The target is the flagellar protein FliL from Methylomarinum.

Target sequence: MLLLIIAGGVAVFFIKDKSVLKGDGSEALGQQAHADENAEATAQEFIYYELEQPLRVNFPKGSSANLIEIRVAFLVDHEEAEEALEKHEPMIINNLLMTISAAGADKLKLTEGKNELRAKILEETGKVMKKMTGKNAVKEIFFTAFVMQ

Starting nanobody, numbered sequentially along the chain: QVQLVESGGGSVQAGGSLRLSCAASGSLSGFSAMAWFRQAPGKGREGVAVIFKKPFYADAVKGRFTISQDNAKNTLYLQMNSLKPEDTAMYYCAALDSPSRLRNFFSSSGYDYWGQGTQVTVSS

Co-folded model of the target and the binder:
């Protein structure tokens, strides 16, 4: 009875051991790192964040298409990065709209142009994340819709 | 109604290989994500590999494990090579049929359907 309850509470109690907490962050981290090698793997995250609004760009008269609508999702490697995407979403959206517009309708009709756009968006968003959070955590970009009219 | 049944677990020496299978009672194409999780004794359940449009791997297994699926057989696979004692765990197949609910690929709370698990033991 006591051991079963203590198994859950003892894990918390061990983590709060005053001698470990009193040492310093590096000693506590080192001890936890050794005990938690697979726990570092269990702490690993791949977090999917899809922009709530589609991105719509009108192209100039004479372009091979009038409008593009793209939906974008990001894959990031930790929750702080996803929070930064949410926090800086207006700037990210504005950059994406400018990037899509600059690519042009003719290029974006081609598979090669779509791949170039994906690479550009990954690079630009990665730079924003590095600037705002100190590291580029953006691992992947998905086009969940890609429509040209 | 959806049933997932794992098989292929067993005991193996370090450096060895195993192939896990997860048979689904329905079509795999109905799932937006499928995953392998594992749970070592005394630890929480952790994500190992996920298919969502393409494969994704935990760092601890990247380069050693390969997730794949065979839609004709409605079976998800995990090929495990270069096994280490720290890979010892109960391995679980998981699936999600609603893409709007997927957030953290490696969080067990993101998946609705689970198998019973298959034990993998890697000895030194």
């Amino acid at each position: 009875m006591l051991l079963l309850i203590i198994a859950g509470g003892v894990a918390v109690f061990f983590i709060k051991d005053k001698s470990v907490l009193k040492g310093d962050g590096s000693e506590a981290l080192g001890q936890q790192a050794h005990a938690d090698e697979n726990a570092e793997a269990t702490a690993q995250e791949f977090i999917y964040y899809e922009l709530e609004q589609p991105l719509r760009v009108n192209f100039p008269k004479g372009s091979s298409a009038n409008l593009i609508e793209i939906r974008v999702a990001f894959l990031v490697d930790h929750e702080e990065a996803e929070e930064a995407l949410e926090k800086h979403e207006p700037m990210i959206i504005n950059n994406l709209l400018m990037t899509i517009s600059a690519a042009g309708a003719d290029k974006l009709k081609l598979t090669e142009g779509k791949n170039e756009l994906r690479a550009k968006i990954l690079e630009e968003t990665g730079k924003v994340m590095k600037k705002m959070t100190g590291k580029n955590a953006v691992k992947e970009i998905f086009f969940t819709a890609f429509v040209m009219q | 109604q959806v049933q997932l049944v794992e098989s292929g677990g067993g005991s193996v020496q370090a450096g060895g290989s195993l192939r896990l299978s997860c048979a689904a009672s329905g079509s795999l194409s109905g799932f937006s994500a499928m995953a392998w999780f594992r749970q070592a004794p005394g630890k929480g359940r952790e994500g190992v590999a996920v298919i969502f449009k393409k494969p994704f791997y935990a760092d601890a297994v990247k380069g050693r494990f390969t997730i794949s699926q065979d839609n004709a057989k409605n079976t998800l696979y995990l090929q495990m090579n270069s096994l280490k004692p720290e890979d010892t765990a109960m391995y679980y197949c998981a699936a999600l049929d609603s893409p709007s609910r997927l957030r953290n690929f490696f969080s067990s709370s993101g998946y609705d359907y689970w198998g019973q698990g298959t034990q993998v033991t890697v000895s030194s």

All structures and binding effects here are predictions, not measurements, and may be mistaken.

## Mutant 1

With leucine in place of Phe56 in the nanobody's CDR2 loop and isoleucine in place of Phe106 in CDR3, predicted binding is much weaker. In the starting design, Phe56 rests against target Phe46, Leu75 and Phe142, and Phe106 against target Gln44 and Phe46. The mutant has no reliably modelled complex, but smaller side chains may cover this largely hydrophobic surface poorly. The starting design remains the current lead.

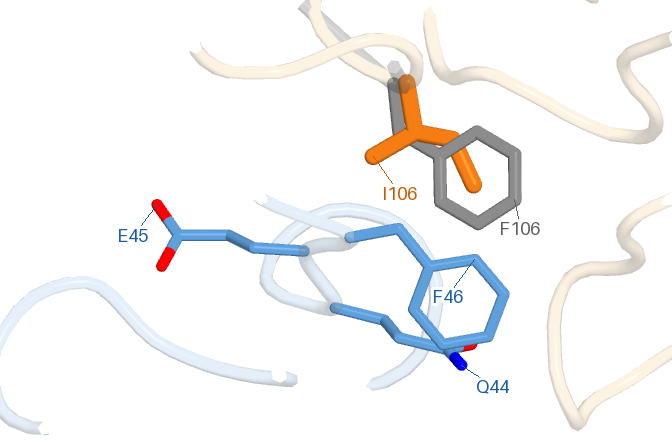
Isoleucine (orange, new) in place of Phe106 (gray, old), overlaid on the earlier pose beside target Gln44 and Phe46 (blue). In every panel, a dashed line is a polar contact in that particular model; only those that persist from model to model count as bonds in the text.

## Mutant 2

Phenylalanine in place of Lys53 in CDR2, with isoleucine in place of Pro99 and glycine in place of Leu102 in CDR3, gives higher predicted affinity. The nanobody adopts a different pose. Phe53 meets target Phe142 as the lysine did, while Ile99 reaches target Tyr48, where proline had no lasting contact. Leu102 only grazed Tyr48, but Gly102 forms a backbone hydrogen bond with it, perhaps because glycine lets the loop approach the target strand. The contributions cannot be separated, and all three mutations carry forward.

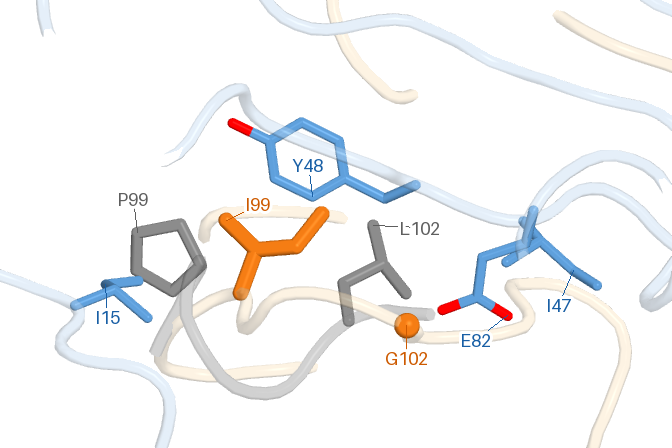
Glycine in place of Leu102 and isoleucine in place of Pro99 near target Tyr48 and Glu82, with the old binder overlaid on the new pose.

## Mutant 3

This mutant has valine in place of Gly102 and tyrosine in place of Phe105, and is predicted to bind far worse than the current lead. In the lead, both positions hydrogen-bond to the target backbone, and the Phe105 ring lies against target Phe46, Tyr48 and Leu75. No dependable pose emerges for the mutant. Branched valine could disturb the backbone pairing, or the tyrosine hydroxyl could be costly to bury.

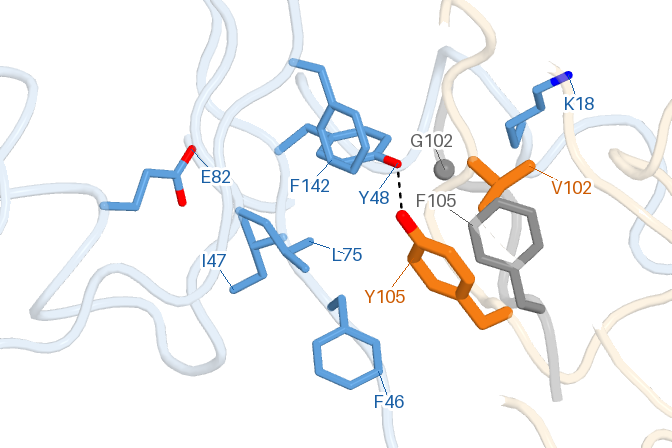
Tyrosine in place of Phe105 and valine in place of Gly102, with target Phe46, Tyr48 and Leu75.

## Mutant 4

The predicted effect of valine in place of Phe56, methionine in place of Ile99 and tyrosine in place of Asn104 is strongly negative. In the current lead, Phe56 covers the target's hydrophobic patch, Ile99 touches target Tyr48, and Asn104 hydrogen-bonds to the backbone of target Phe46. The mutant's placement is uncertain, so losing the ring at 56 is only one plausible cause.

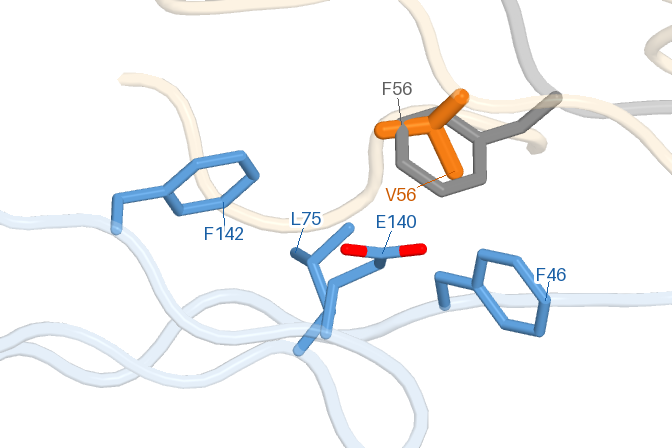
Valine in place of Phe56, with target Phe46, Leu75 and Phe142.

## Mutant 5

With isoleucine in place of Phe105 as the only mutation, predicted binding is stronger. Ile105 keeps the backbone hydrogen bond to target Phe46 and the packing against Phe46 and Leu75, but gives up Tyr48. As the pose shifts, binder Phe52 gains contact with target Leu75 and binder Lys54 with target Glu140, while binder Asn104 leaves target Ile47. A smaller hydrophobic side chain seems to let CDR2 settle closer. This mutant becomes the current lead.

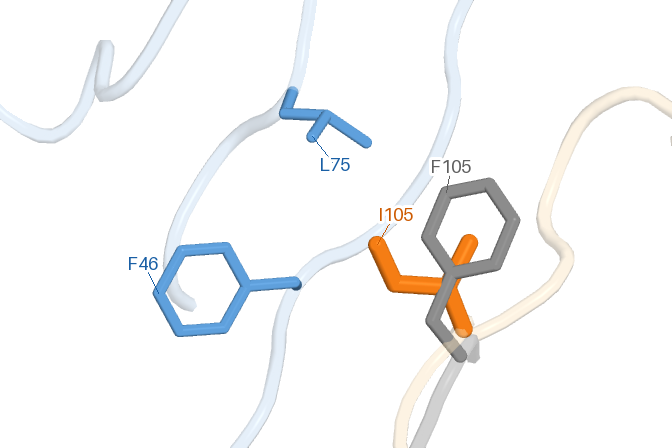
Isoleucine in place of Phe105 beside target Phe46 and Leu75, with the old binder overlaid on the new pose.

## Mutant 6

Valine in place of Ser100 in CDR3 leaves predicted affinity essentially unchanged. Either residue only brushes target Tyr48, so the added hydrophobic surface probably has little to bury against. Binder Asn104 regains target Ile47 without evident benefit, and the current lead keeps serine.

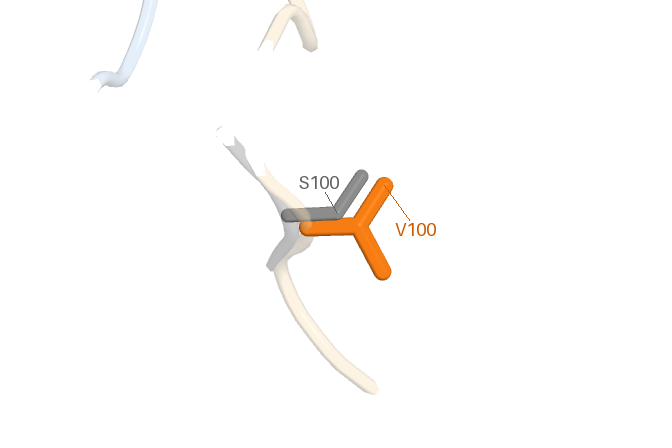
Valine in place of Ser100, with the old binder overlaid on the new pose and no target residue near enough to draw.

## Mutant 7

Predicted affinity is far lower with arginine in place of Tyr57, tyrosine in place of Asp59 and asparagine in place of Gly102. In the current lead's CDR2, Tyr57 skims target Gln44 and the Asp59 backbone hydrogen-bonds to it, while Gly102 in CDR3 pairs with target Tyr48. The mutant cannot be placed with confidence, and the damage could come from either loop.

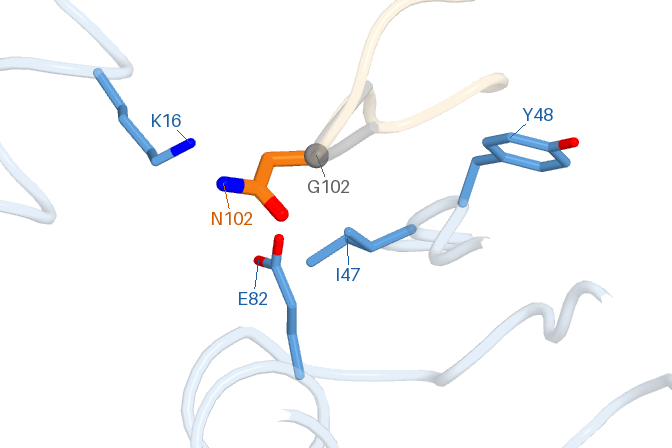
Asparagine in place of Gly102, overlaid on the earlier pose near target Ile47, Tyr48 and Glu82.

## Mutant 8

Glutamate in place of Arg101 in CDR3 is enough to make predicted binding much weaker. The arginine lies against target Tyr49, hydrogen-bonds to it and forms a salt bridge with target Glu52. No convincing complex is found for the mutant. Reversing the charge probably turns attraction into repulsion on this acidic surface, and Arg101 stays.

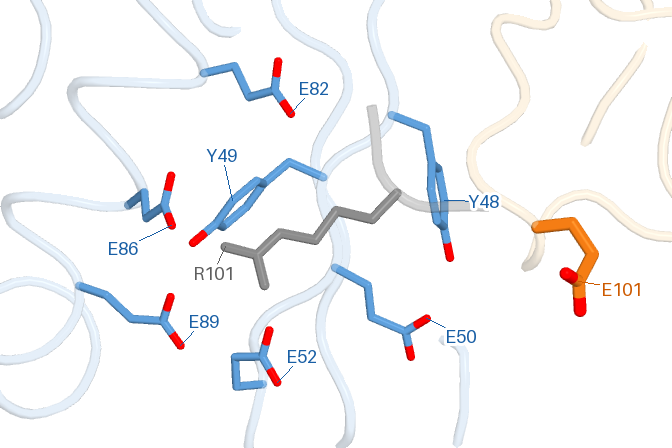
Glutamate in place of Arg101, overlaid on the earlier pose near target Tyr49, Glu52 and Glu89.

## Mutant 9

Carrying leucine in place of Asn104 and glycine in place of Ser109, both in CDR3, the nanobody is predicted to bind much worse. Asn104 hydrogen-bonds to the backbone of target Gln44 and Phe46. Leucine touches target Glu45 and Ile47, but its side chain cannot make those bonds, and binder Arg101 also loses its packing against target Glu52. The missing amide is the likelier cause, since position 109 makes no lasting contact, although glycine there might loosen the loop.

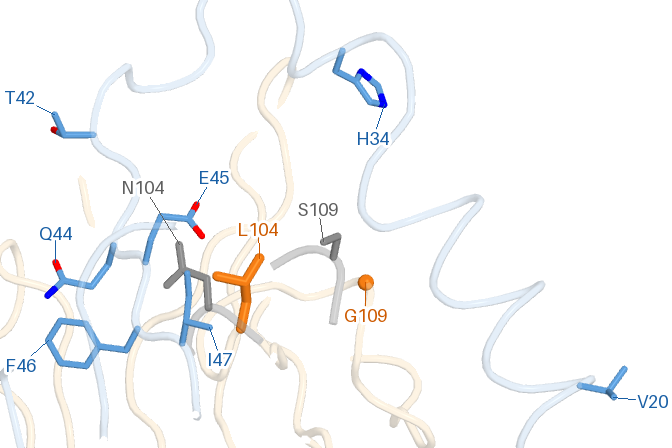
Leucine in place of Asn104 and glycine in place of Ser109, with target Gln44, Glu45, Phe46 and Ile47.

## Mutant 10

Glycine in place of Asp59, leucine in place of Arg101 and leucine in place of Asn104 have a large negative predicted effect. The leucines cannot supply the current lead's salt bridge to target Glu52 or its side-chain hydrogen bonds to the target backbone. Glycine could in principle keep the backbone bond from position 59 to target Gln44. The leucines are therefore the main suspects, though there is no trustworthy pose to check.

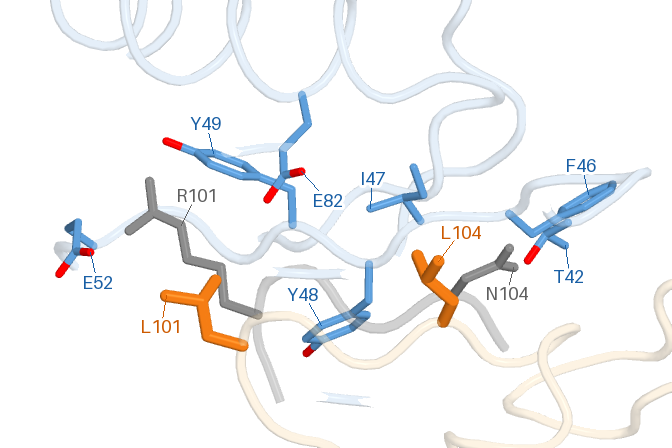
Leucines in place of Arg101 and Asn104, overlaid on the earlier pose near target Phe46, Tyr49 and Glu52.

## Mutant 11

Predicted binding is about the same with asparagine in place of Ser108 in CDR3. Serine has no persistent contact and asparagine only just reaches target Asn38, suggesting a peripheral position. The mutation is not kept.

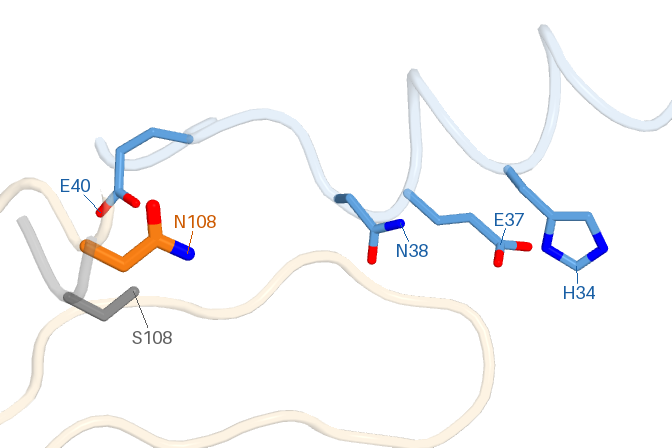
Asparagine in place of Ser108, with target Glu37, Asn38 and Glu40.

## Mutant 12

Isoleucine in place of Phe52 in CDR2, together with aspartate in place of Gly102, gives much lower predicted affinity. Phe52 contacts target Tyr48, Leu75 and Phe142, whereas Ile52 holds none of them steadily. Asp102 preserves the backbone bond to target Tyr48 but brings a negative charge close to target Glu82. Lost packing and repulsion may both contribute.

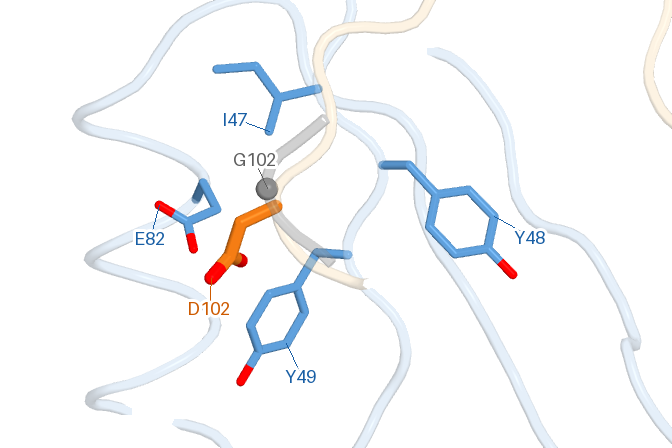
Aspartate in place of Gly102, with target Tyr48 and Glu82.

## Mutant 13

With leucine in place of Ser100 and alanine in place of Asp112 in CDR3, the predicted effect is negative. Position 100 still only grazes target Tyr48, and neither residue at 112 engages the target steadily. Binder Lys54 loses its packing against target Glu140 as the pose shifts, but contacts at the mutated sites do not explain the result. The current lead stands.

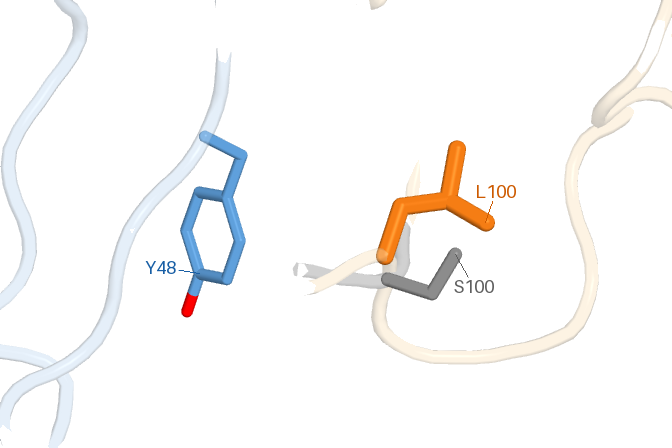
Leucine in place of Ser100, with target Tyr48.

## Mutant 14

A mutant with leucine in place of Phe52 and asparagine in place of Ser109 is predicted to bind better. Leu52 gives up target Leu75 but retains Tyr48 and Phe142, and in the shifted pose binder Asp59 gains a hydrogen bond to target Gln44. Position 109 still has no stable contact. Leucine branches farther from the backbone than isoleucine, which may help it keep the packing lost in mutant 12. Neither mutation is tested alone, and both enter the current lead.

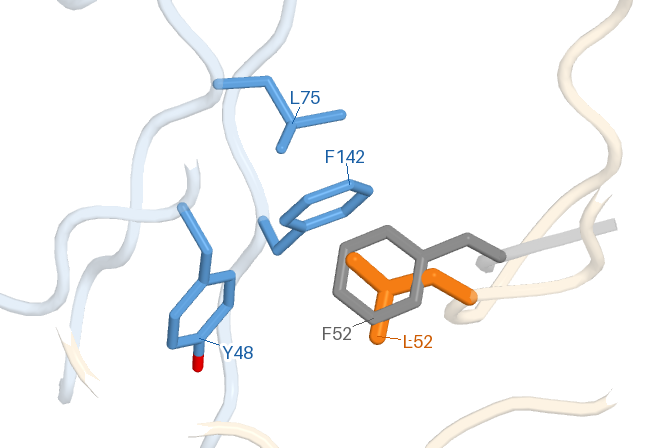
Leucine in place of Phe52, with target Tyr48, Leu75 and Phe142.

## Mutant 15

Predicted binding is weaker with serine in place of Phe56 and serine in place of Arg103. Phe56 spans target Phe46, Leu75, Glu140 and Phe142, of which the small, polar serine reaches only Phe46. In CDR3, position 103 keeps its backbone bond to target Tyr48, so the missing ring is the more likely explanation.

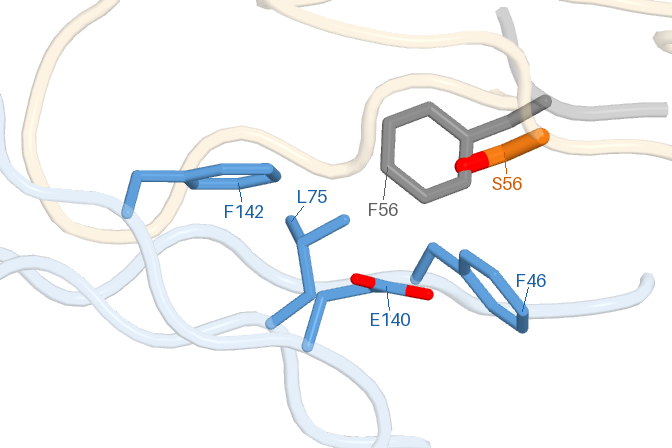
Serine in place of Phe56, with target Phe46, Leu75, Glu140 and Phe142.

## Mutant 16

Arginine in place of Ser100 and methionine in place of Phe106 have a roughly neutral predicted effect. Arg100, like serine, scarcely meets target Tyr48. Met106 loses target Gln44 but stays against Phe46, suggesting that a flexible hydrophobic chain can stand in for the ring. Neither mutation is adopted.

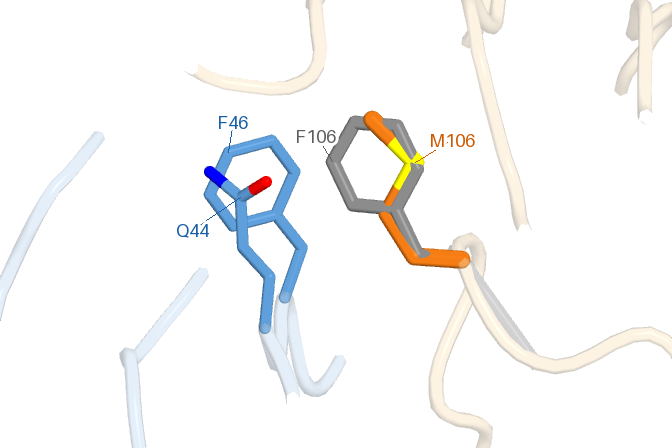
Methionine in place of Phe106 beside target Gln44 and Phe46, with the old binder overlaid on the new pose.

## Mutant 17

With tryptophan in place of Arg101 and asparagine in place of Gly102, predicted affinity is far lower. In the current lead, Arg101 hydrogen-bonds to target Tyr49 and the Glu50 backbone, and its salt bridge is now with target Glu89. The Gly102 backbone bonds to target Tyr48 and Glu82. The mutant's binding mode is unresolved, but losing the positive charge or crowding this stretch could account for the drop.

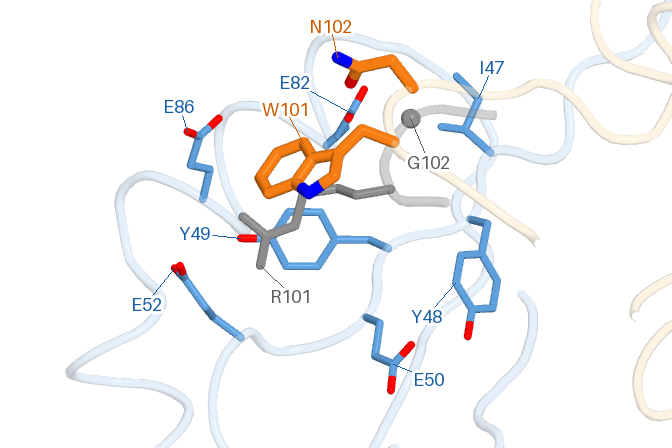
Tryptophan in place of Arg101 and asparagine in place of Gly102, overlaid on the earlier pose near target Tyr48, Tyr49 and Glu82.

## What the predictions favor

Mutant 14 is the best design overall, with much stronger predicted binding than the start and a moderately confident modelled interface. Its accumulated mutations give it Leu52, Phe53, Ile99, Gly102, Ile105 and Asn109.

Final sequence: QVQLVESGGGSVQAGGSLRLSCAASGSLSGFSAMAWFRQAPGKGREGVAVILFKPFYADAVKGRFTISQDNAKNTLYLQMNSLKPEDTAMYYCAALDSISRGRNIFSSNGYDYWGQGTQVTVSS

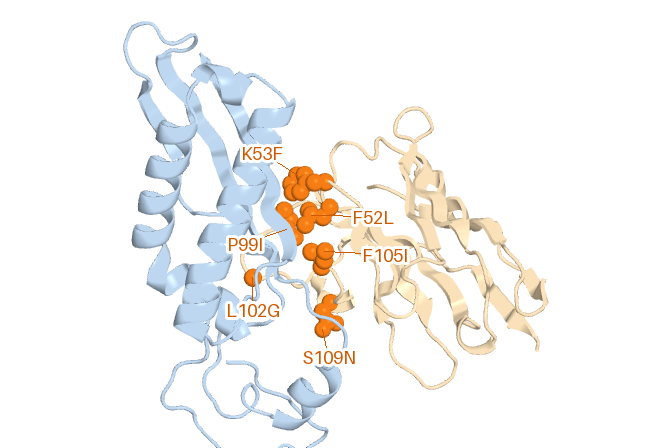
The final complex, with FliL pale blue, the nanobody pale orange and side chains that differ from the start as orange spheres.

The predictions favor a CDR3 that pairs with the target strand, using the backbones of binder positions 102, 103 and 105 to hydrogen-bond to target Tyr48 and Phe46. Along this loop they prefer arginine at 101 for the nearby target glutamates, glycine at 102, a hydrogen-bonding asparagine at 104, and isoleucine over phenylalanine at 105. Of these preferences, only those at 101 and 105 rest on single mutations.

They also favor hydrophobic cover for target Phe46, Tyr48, Leu75 and Phe142, supplied by binder Leu52, Phe53, Phe56, Ile99, Ile105 and Phe106, with methionine apparently tolerated at 106. Binder Lys54 adds a salt bridge to target Glu140, and Asp59 hydrogen-bonds to target Gln44. Binder positions 100 and 108 appear to offer little gain.

The clearest thing to avoid is a negative charge at binder position 101. The combined mutants also argue against uncharged residues there, an acidic or bulkier residue at 102, replacing the amide at 104 and shrinking the aromatic side chain at 56.